Side-chain replacements in a minibinder against an AsnC family transcriptional regulator

The surface covered by this 67-residue minibinder lay in the N-terminal part of its target, an AsnC family transcriptional regulator from Actinomycetes. It consisted of two stretches of strand, whose backbones were open to hydrogen bonding, and a largely nonpolar patch on the helices between them. Every structure and every effect on binding described here was predicted by computation, not measured.

Target sequence: MGRQDRPEVRGGRAGFAELARAVAMSPDAVTERVRRLEETGVISGYAAVVAPERLGLPILALVRLRYPNGSNDKPFHDLVETTPEIVEAHHVTGDDCFVLKVTARSMRHLEEVTGPIGTLGSVTTSVVYSSPLPHRAISR

Starting binder sequence: GNPDDYDAAWEAEPDSDTEMTISLTLTHKKTGEAVTYEMFAKDKSKISASEALMILLALVADIVRAQ

Structure prediction before any mutation:
């Protein structure tokens, strides 16, 4: 750990193997420590967070899909199950039936993903400029 | 998975007078793919950033080795 003082965020970087070897706790000791810290409310757990742009998927879009009234939605569910670029899908109130969150590596890739969605109904695509709050975990 | 395949970056950020977030980002050296793990401390008077980082490193090392 370096001796740098910063007025900003405390941090550092290193090879992960080096850091992992420096850990002085056994797996069992870590498990017990985490359990106790959670029980006493000192920590509220941990989560993995993956930034889509770091996976080569820099395009983010919100896709609204409107079906004809009373249409069978099985083809939509089948499409969602087979399309990994769709990272969220919500059935919503109002004029639209579903709102989808779609990631893509390029605008052409986005067109390829949204094309099949368009066979189900009317599609409106909004490409995201920026995300001032991309995600917030709900804590206890 | 192999810990030698990753570079790591960590940060400790205060969220309030009592809370902080510790994050650890692993970046795969060959692919550039990155995953960030976060731990939330609700009472930072009872756990230091160094201890929180040590715990997070241990948990993530287990995850990587199990892959």
């Amino acid at each position: 750990m370096g001796r740098q003082d910063r007025p900003e965020v405390r941090g550092g970087r290193a090879g992960f193997a080096e850091l992992a070897r420096a850990v002085a706790m056994s797996p069992d000791a870590v498990t017990e420590r985490v359990r106790r810290l959670e029980e006493t409310g000192v920590i509220s757990g941990y989560a993995a967070v993956v930034a889509p742009e770091r996976l080569g998927l820099p395009i983010l879009a919100l896709v609204r899909l409107r079906y004809p009234n009373g249409s069978n939605d099985k083809p939509f569910h089948d499409l969602v199950e087979t399309t990994p670029e769709i990272v969220e899908a919500h059935h919503v109130t109002g004029d639209d039936c579903f709102v989808l969150k779609v990631t893509a590596r390029s605008m052409r890739h986005l067109e390829e993903v949204t094309g099949p969605i368009g066979t189900l109904g009317s599609v409106t695509t909004s490409v995201v400029y920026s995300s001032p709050l991309p995600h917030r975990a709900i804590s206890r | 998975g192999n810990p030698d395949d990753y570079d790591a970056a960590w940060e400790a950020e205060p969220d309030s007078d009592t809370e902080m977030t510790i994050s650890l980002t692993l970046t795969h050296k060959k692919t550039g793919e990155a995953v960030t793990y976060e731990m939330f401390a609700k009472d930072k008077s009872k756990i230091s950033a160094s201890e929180a980082l040590m715990i997070l490193l241990a948990l993530v090392a287990d995850i990587v080795r199990a892959q």

In the starting model, the binder's first strand paired with the target between Arg10 and Phe16, and its third strand paired between target Ser44 and Val49. The binder's helix lay across target Phe16, Leu19, Val23, Met25, Val30, Val34 and Tyr46. Each mutant was compared with the parent sequence, meaning the best design at that point.

Methionine in place of Ile47, in the loop leading to the binder's helix, gave a predicted loss. Isoleucine had rested against target Val42. The mutant could not be placed reliably on the target, so its contacts were unknown, although a compact, branched side chain may have suited this spot better than a long, flexible one. Ile47 stayed.

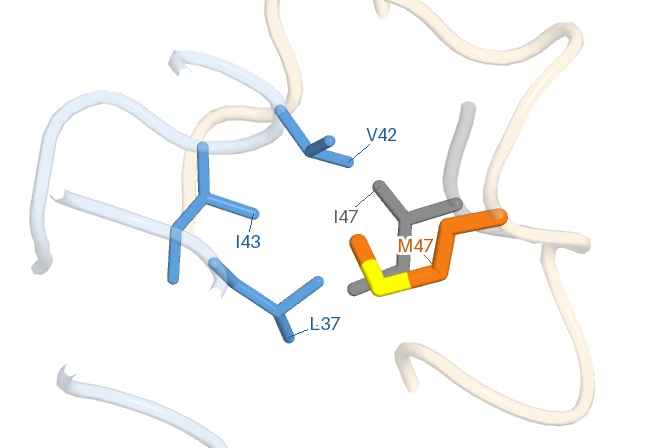
Methionine (orange) in place of binder Ile47 (gray), with target Leu37, Val42 and Ile43 in blue. Throughout, dashed lines are the polar contacts of just the one model drawn; the text follows the consensus of the predictions, so the two can differ.

Leucine in place of Glu38, on the binder's third strand, brought a predicted gain. Glutamate had held target Ala47 only through backbone hydrogen bonding, whereas leucine kept that pairing and also laid its side chain against the alanine. A nonpolar group probably covered the alanine's methyl better than a carboxylate, which prefers to remain in water. Nearby, binder Phe40 added a hydrogen bond to target Ser44 and contact with Gly45, and binder Thr36 reached target Pro58, while binder Asp43 lost its backbone bond to target Val42. Leu38 entered the parent sequence.

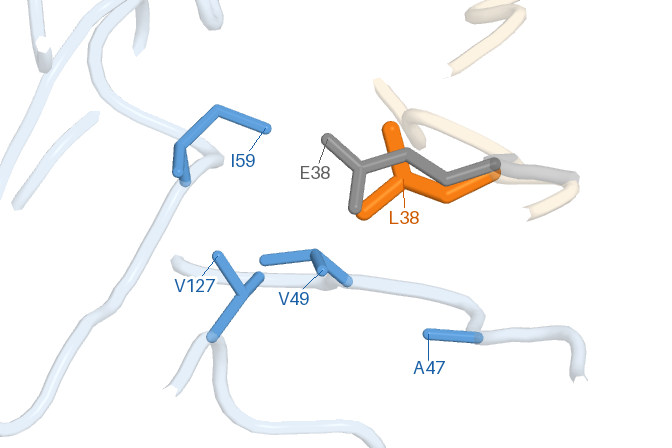
Leucine in place of binder Glu38, with the old binder overlaid on the new pose and target Ala47, Val49, Ile59 and Val127 shown.

On the same strand, isoleucine in place of Ala41 produced a predicted gain. Alanine had only grazed target Val42 and Ile43, but the larger side chain settled against Ile43. Filling out that hydrophobic contact seemed to outweigh the loss of contact between binder Lys42 and target Ser44. Ile41 was carried forward alongside Leu38.

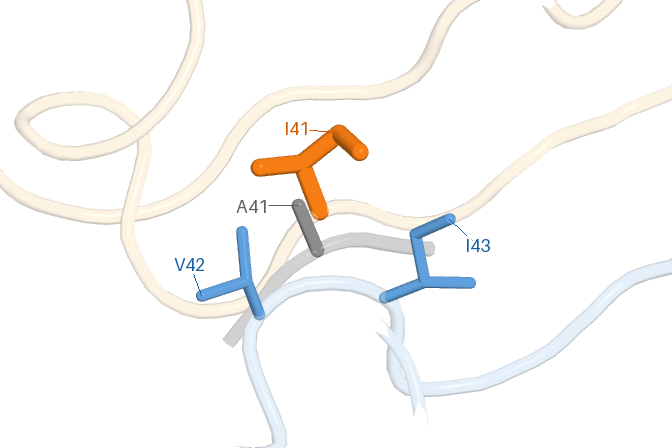
Isoleucine in place of binder Ala41, beside target Val42 and Ile43.

Glutamine in place of Trp10, on the binder's first strand, left predicted binding about the same. Tryptophan had spread over target Gly11, Gly12, Arg13 and Leu19 and paired with the Gly12 backbone, while glutamine merely brushed Leu19. Binder Ala12, Ile47 and Val60 also lost their respective links to target Arg10, Val42 and Phe16, and binder Leu57 picked up target Ala20. The contacts did not explain why giving up so much cost so little. The parent sequence kept Trp10.

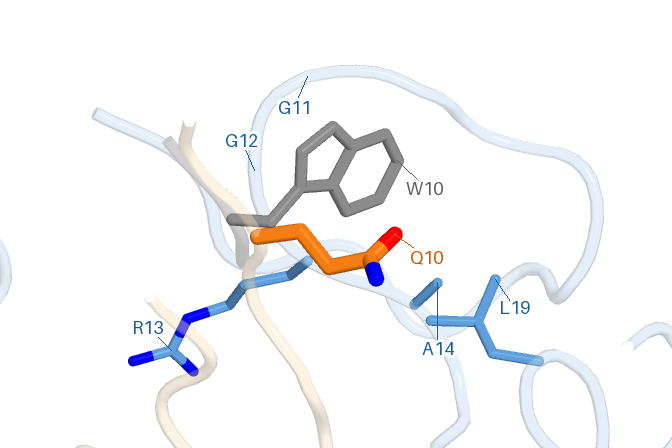
Glutamine in place of binder Trp10, with target Gly11 through Ala14 and Leu19.

With proline in place of Glu13, farther along that strand, the prediction hardly moved. Glutamate had touched target Ser106 in the parent sequence, and proline found no lasting partner. Binder Trp10 gained a hydrogen bond to the backbone of target Glu8 and contact with Ala14, and binder Lys42 again met target Ser44. These shifts brought no net benefit, and proline was not adopted.

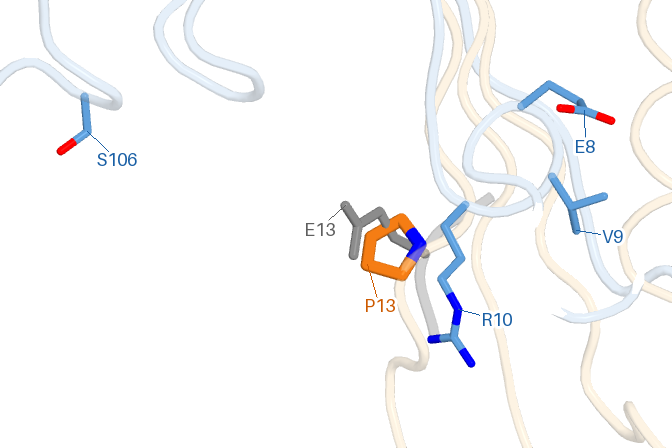
Proline in place of binder Glu13, near target Glu8, Val9, Arg10 and Ser106.

Histidine in place of binder Glu13 was also neutral in the prediction. It too gave up target Ser106 without forming a stable contact of its own. Since two very different residues shed that contact at no evident cost, it probably contributed little. Glu13 remained.

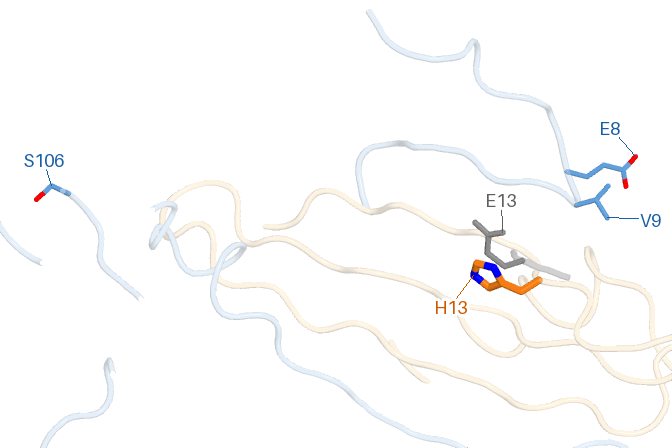
Histidine in place of binder Glu13, near target Glu8, Val9 and Ser106.

Leucine in place of Tyr37, on the binder's third strand, led to a predicted loss and was dropped. Both side chains lay against target Ala48, so the contacts alone did not account for the difference. The broad aromatic ring may have covered the alanine more fully or supported the strand better, as tyrosine generally favors sheet structure more than leucine does.

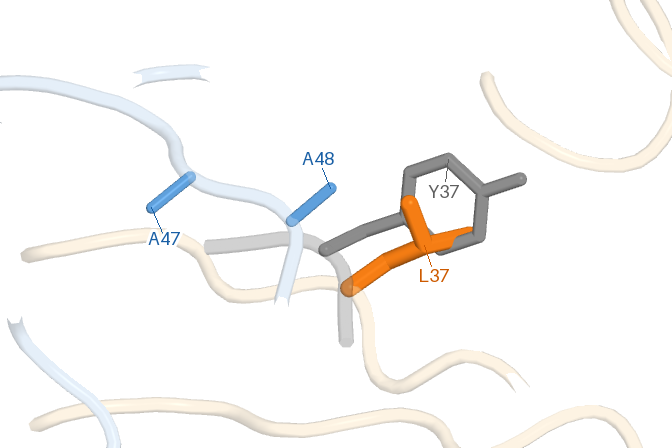
Leucine in place of binder Tyr37, beside target Ala47 and Ala48.

Glutamate in place of Ala8, on the binder's first strand, caused a large predicted loss. Alanine had sat against target Phe16 while pairing with the backbone of Ala14. Glutamate pressed against target Phe16 and Leu19, but that pairing disappeared, and binder Trp10 lost its backbone bond to target Gly12 and its contacts with Gly12 and Arg13. The likely cause was a larger, charged side chain forced into a hydrophobic space, prying the strands apart. Ala8 was retained.

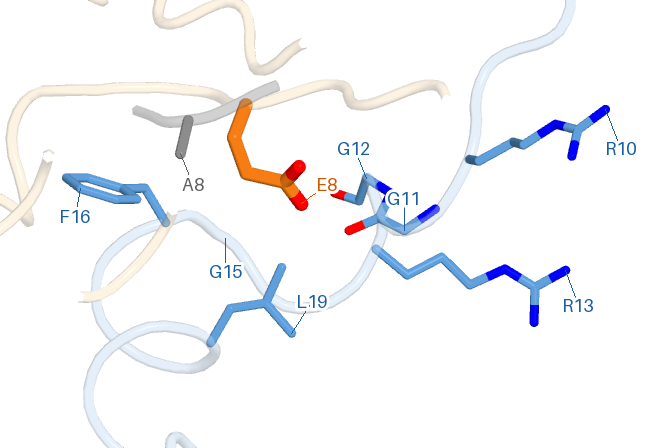
Glutamate in place of binder Ala8, with target residues including Gly12, Arg13, Phe16 and Leu19.

Leucine in place of Pro3, in the binder's N-terminal loop, made no appreciable predicted difference. Either residue covered target Phe16 and Ala17, suggesting that both nonpolar side chains could do this job. New contacts from binder Trp10 and Leu53 to target Pro7 gave no clear advantage, and the parent sequence stood.

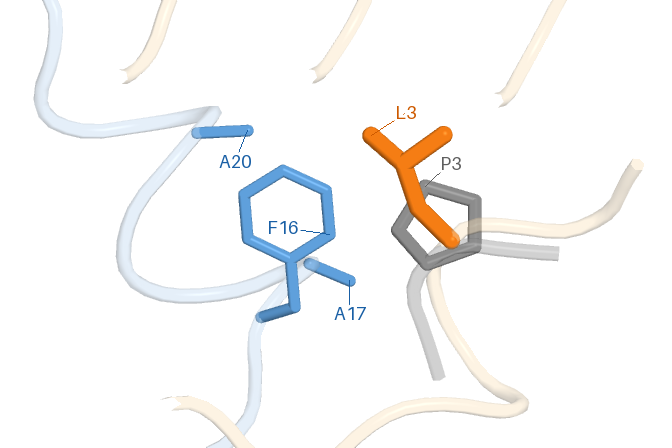
Leucine in place of binder Pro3, with target Phe16, Ala17 and Ala20.

Threonine in place of Leu57, in the binder's helix, yielded a predicted gain. Leucine had contacted target Phe16, Leu19 and Val23. Threonine kept Leu19 and Val23 but exchanged Phe16 for Ala20, while binder Ala61 now reached target Phe16 and binder Trp10 reached target Ala14. The shorter side chain may have let the helix sit more snugly, with fit counting for more than the drop in hydrophobicity. Thr57 joined Leu38 and Ile41 in the parent sequence.

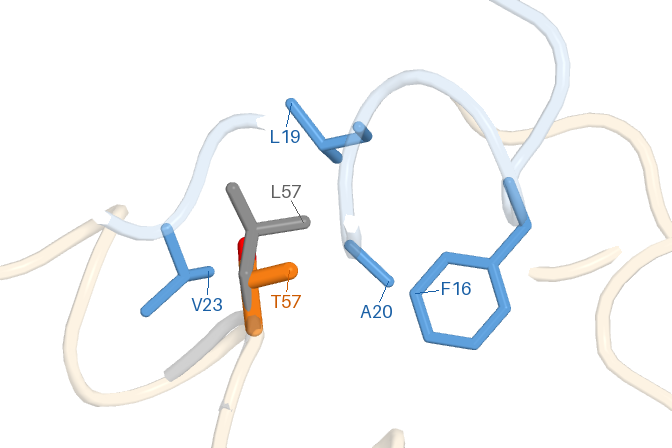
Threonine in place of binder Leu57, among target Phe16, Leu19, Ala20 and Val23.

Histidine in place of Ala9, on the binder's first strand, was predicted to bind about as well as the parent sequence. Alanine had only skimmed target Gly12 and Arg13, and histidine made fuller contact with Arg13. Leaning on a flexible, charged side chain may have offered little, and the replacement was left out.

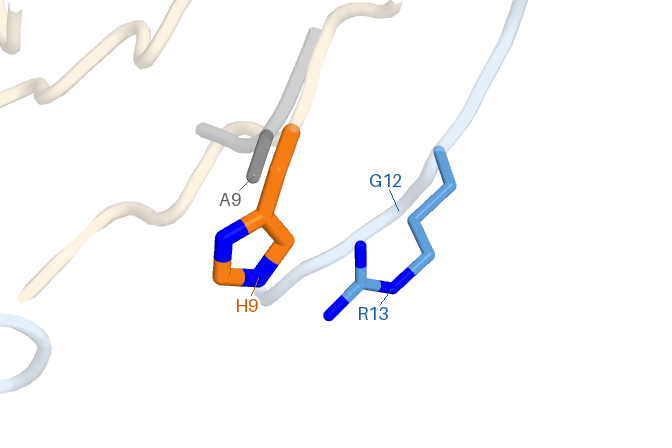
Histidine in place of binder Ala9, beside target Gly12 and Arg13.

Tyrosine in place of binder Trp10 gave neither a predicted gain nor a loss. The smaller ring preserved the contacts with target Gly11, Gly12, Arg13 and Leu19, along with the backbone bond to Gly12, and missed only Ala14. An aromatic ring can lie flat over glycines, but the earlier glutamine mutant suggested that one was not essential here. Trp10 stayed.

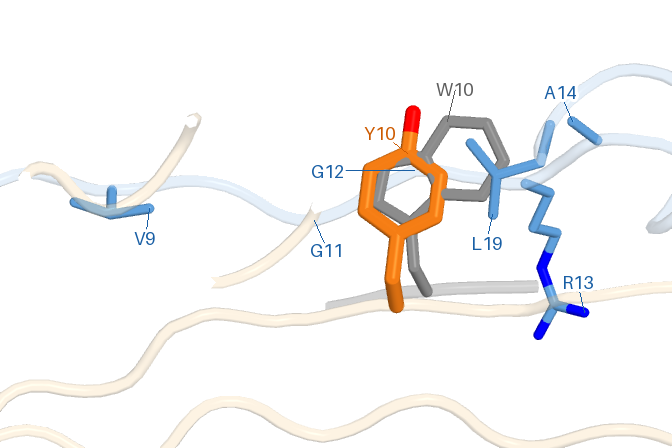
Tyrosine in place of binder Trp10, with target Val9, Gly11 through Ala14, and Leu19.

Valine in place of Glu11, the next residue on the binder's strand, left the prediction level and was not kept. Both residues made only glancing contact with target Arg10 and Gly11, so valine apparently had little surface to bury. A new contact between binder Thr21 and target Met107 made no evident difference.

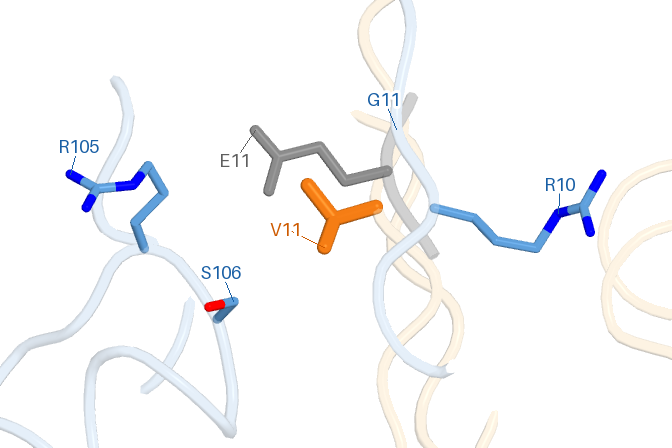
Valine in place of binder Glu11, near target Arg10, Gly11, Arg105 and Ser106.

For proline in place of Ala12, also on the binder's first strand, predicted binding was essentially unchanged. Alanine had paired with the backbone of target Arg10. Proline, which has no amide hydrogen to donate, lost that bond but nestled against target Val9 and Arg10, and binder Trp10 formed a hydrogen bond to the Arg10 backbone. These changes may have cancelled out. The parent sequence kept alanine.

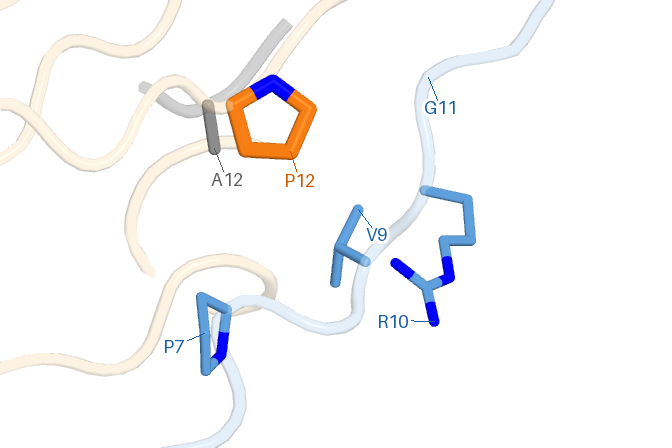
Proline in place of binder Ala12, with target Pro7, Val9, Arg10 and Gly11.

Serine in place of binder Ala9 came out even in the prediction. Like histidine, it turned a faint approach to target Gly12 and Arg13 into a definite contact with Arg13, supporting the inference that this contact was worth little. It was not carried forward.

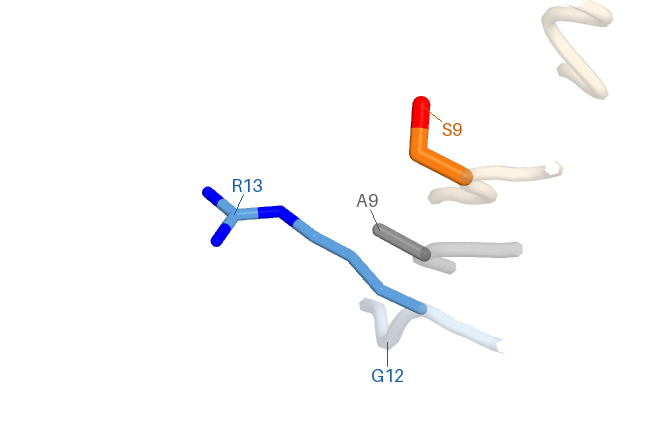
Serine in place of binder Ala9, beside target Gly12 and Arg13.

Leucine in place of Asp15, in the loop after the binder's first strand, had no clear predicted effect. Neither residue engaged the target consistently, which probably explained why trading a charge for a hydrophobic group mattered so little. Asp15 remained.

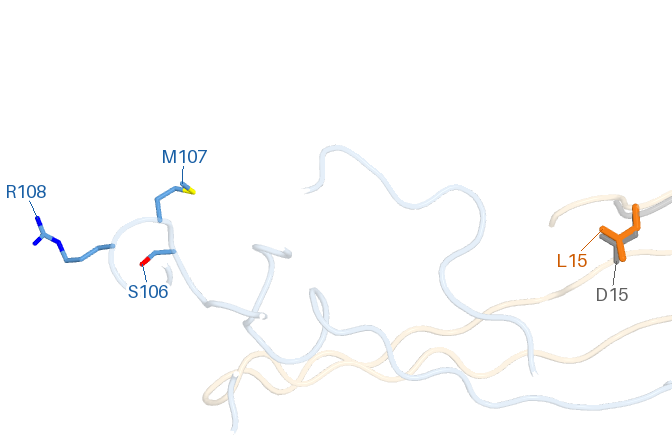
Leucine in place of binder Asp15, with target Ser106, Met107 and Arg108.

Valine in place of Thr36, on the binder's third strand, roughly tied with the parent sequence in predicted binding. Both residues paired with the backbone of target Val49. They have similar branched shapes that suit a strand, so the threonine hydroxyl appeared dispensable, but with no advantage for valine, Thr36 stayed.

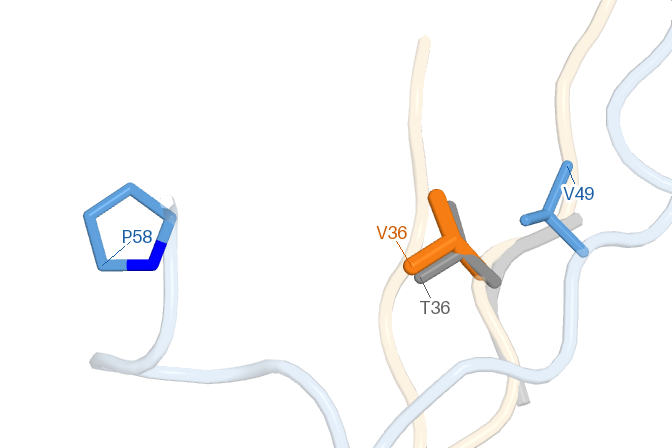
Valine in place of binder Thr36, near target Val49 and Pro58.

Lysine in place of Leu26, on the binder's second strand, resulted in a predicted loss. Lysine still touched target Phe16, as leucine had, but binder Val64 lost its contact with that ring. Introducing a charge probably disturbed the nonpolar cluster that the binder's sheet and helix formed around the phenylalanine. Leu26 was retained.

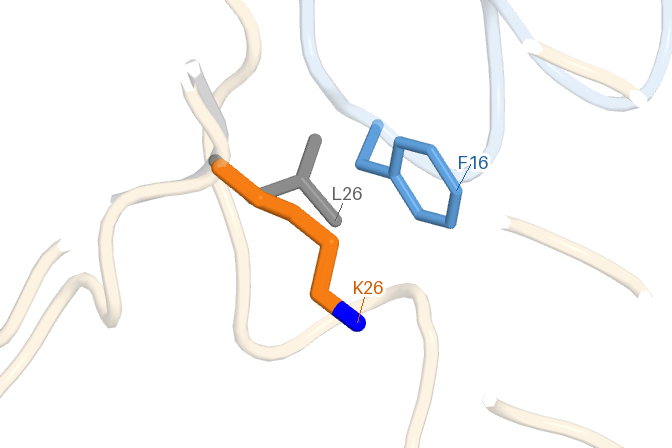
Lysine in place of binder Leu26, beside target Phe16.

The best design overall carried leucine in place of Glu38, isoleucine in place of Ala41 and threonine in place of Leu57. Together they amounted to a large predicted gain over the start, and the interface was modelled with confidence.

Final binder sequence: GNPDDYDAAWEAEPDSDTEMTISLTLTHKKTGEAVTYLMFIKDKSKISASEALMILTALVADIVRAQ

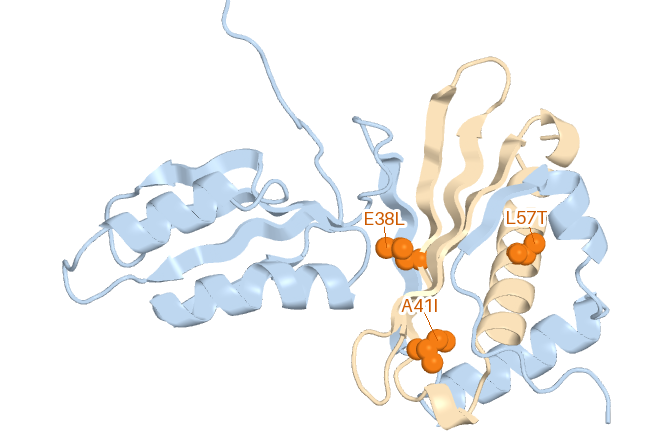
The whole final complex, with the target in pale blue, the binder in pale orange and the side chains that differ from the start as orange spheres.

Taken together, the predictions favored a binder that paired with both target strands and covered the nonpolar residues beside those pairings. Along the binder's third strand and the following loop, that meant tyrosine at 37 over target Ala48, leucine at 38 over target Ala47, isoleucine at 41 against target Ile43 and isoleucine at 47 against target Val42. Shape seemed to matter as well as hydrophobicity, since leucine at 37 and methionine at 47 were both disfavored.

Around target Phe16, the predictions favored an uncharged, close-fitting enclosure, formed by binder Pro3, Tyr6, Ala8, Leu26, Val60, Ala61 and Val64, with a compact threonine at 57 against the target's helix. The main things to avoid were a charged side chain at binder position 26 and, above all, a larger, charged one at position 8, where a small alanine preserved the strand pairing. Binder positions 3, 9 through 13, 15 and 36 tolerated the replacements tried, but none of those offered a predicted gain.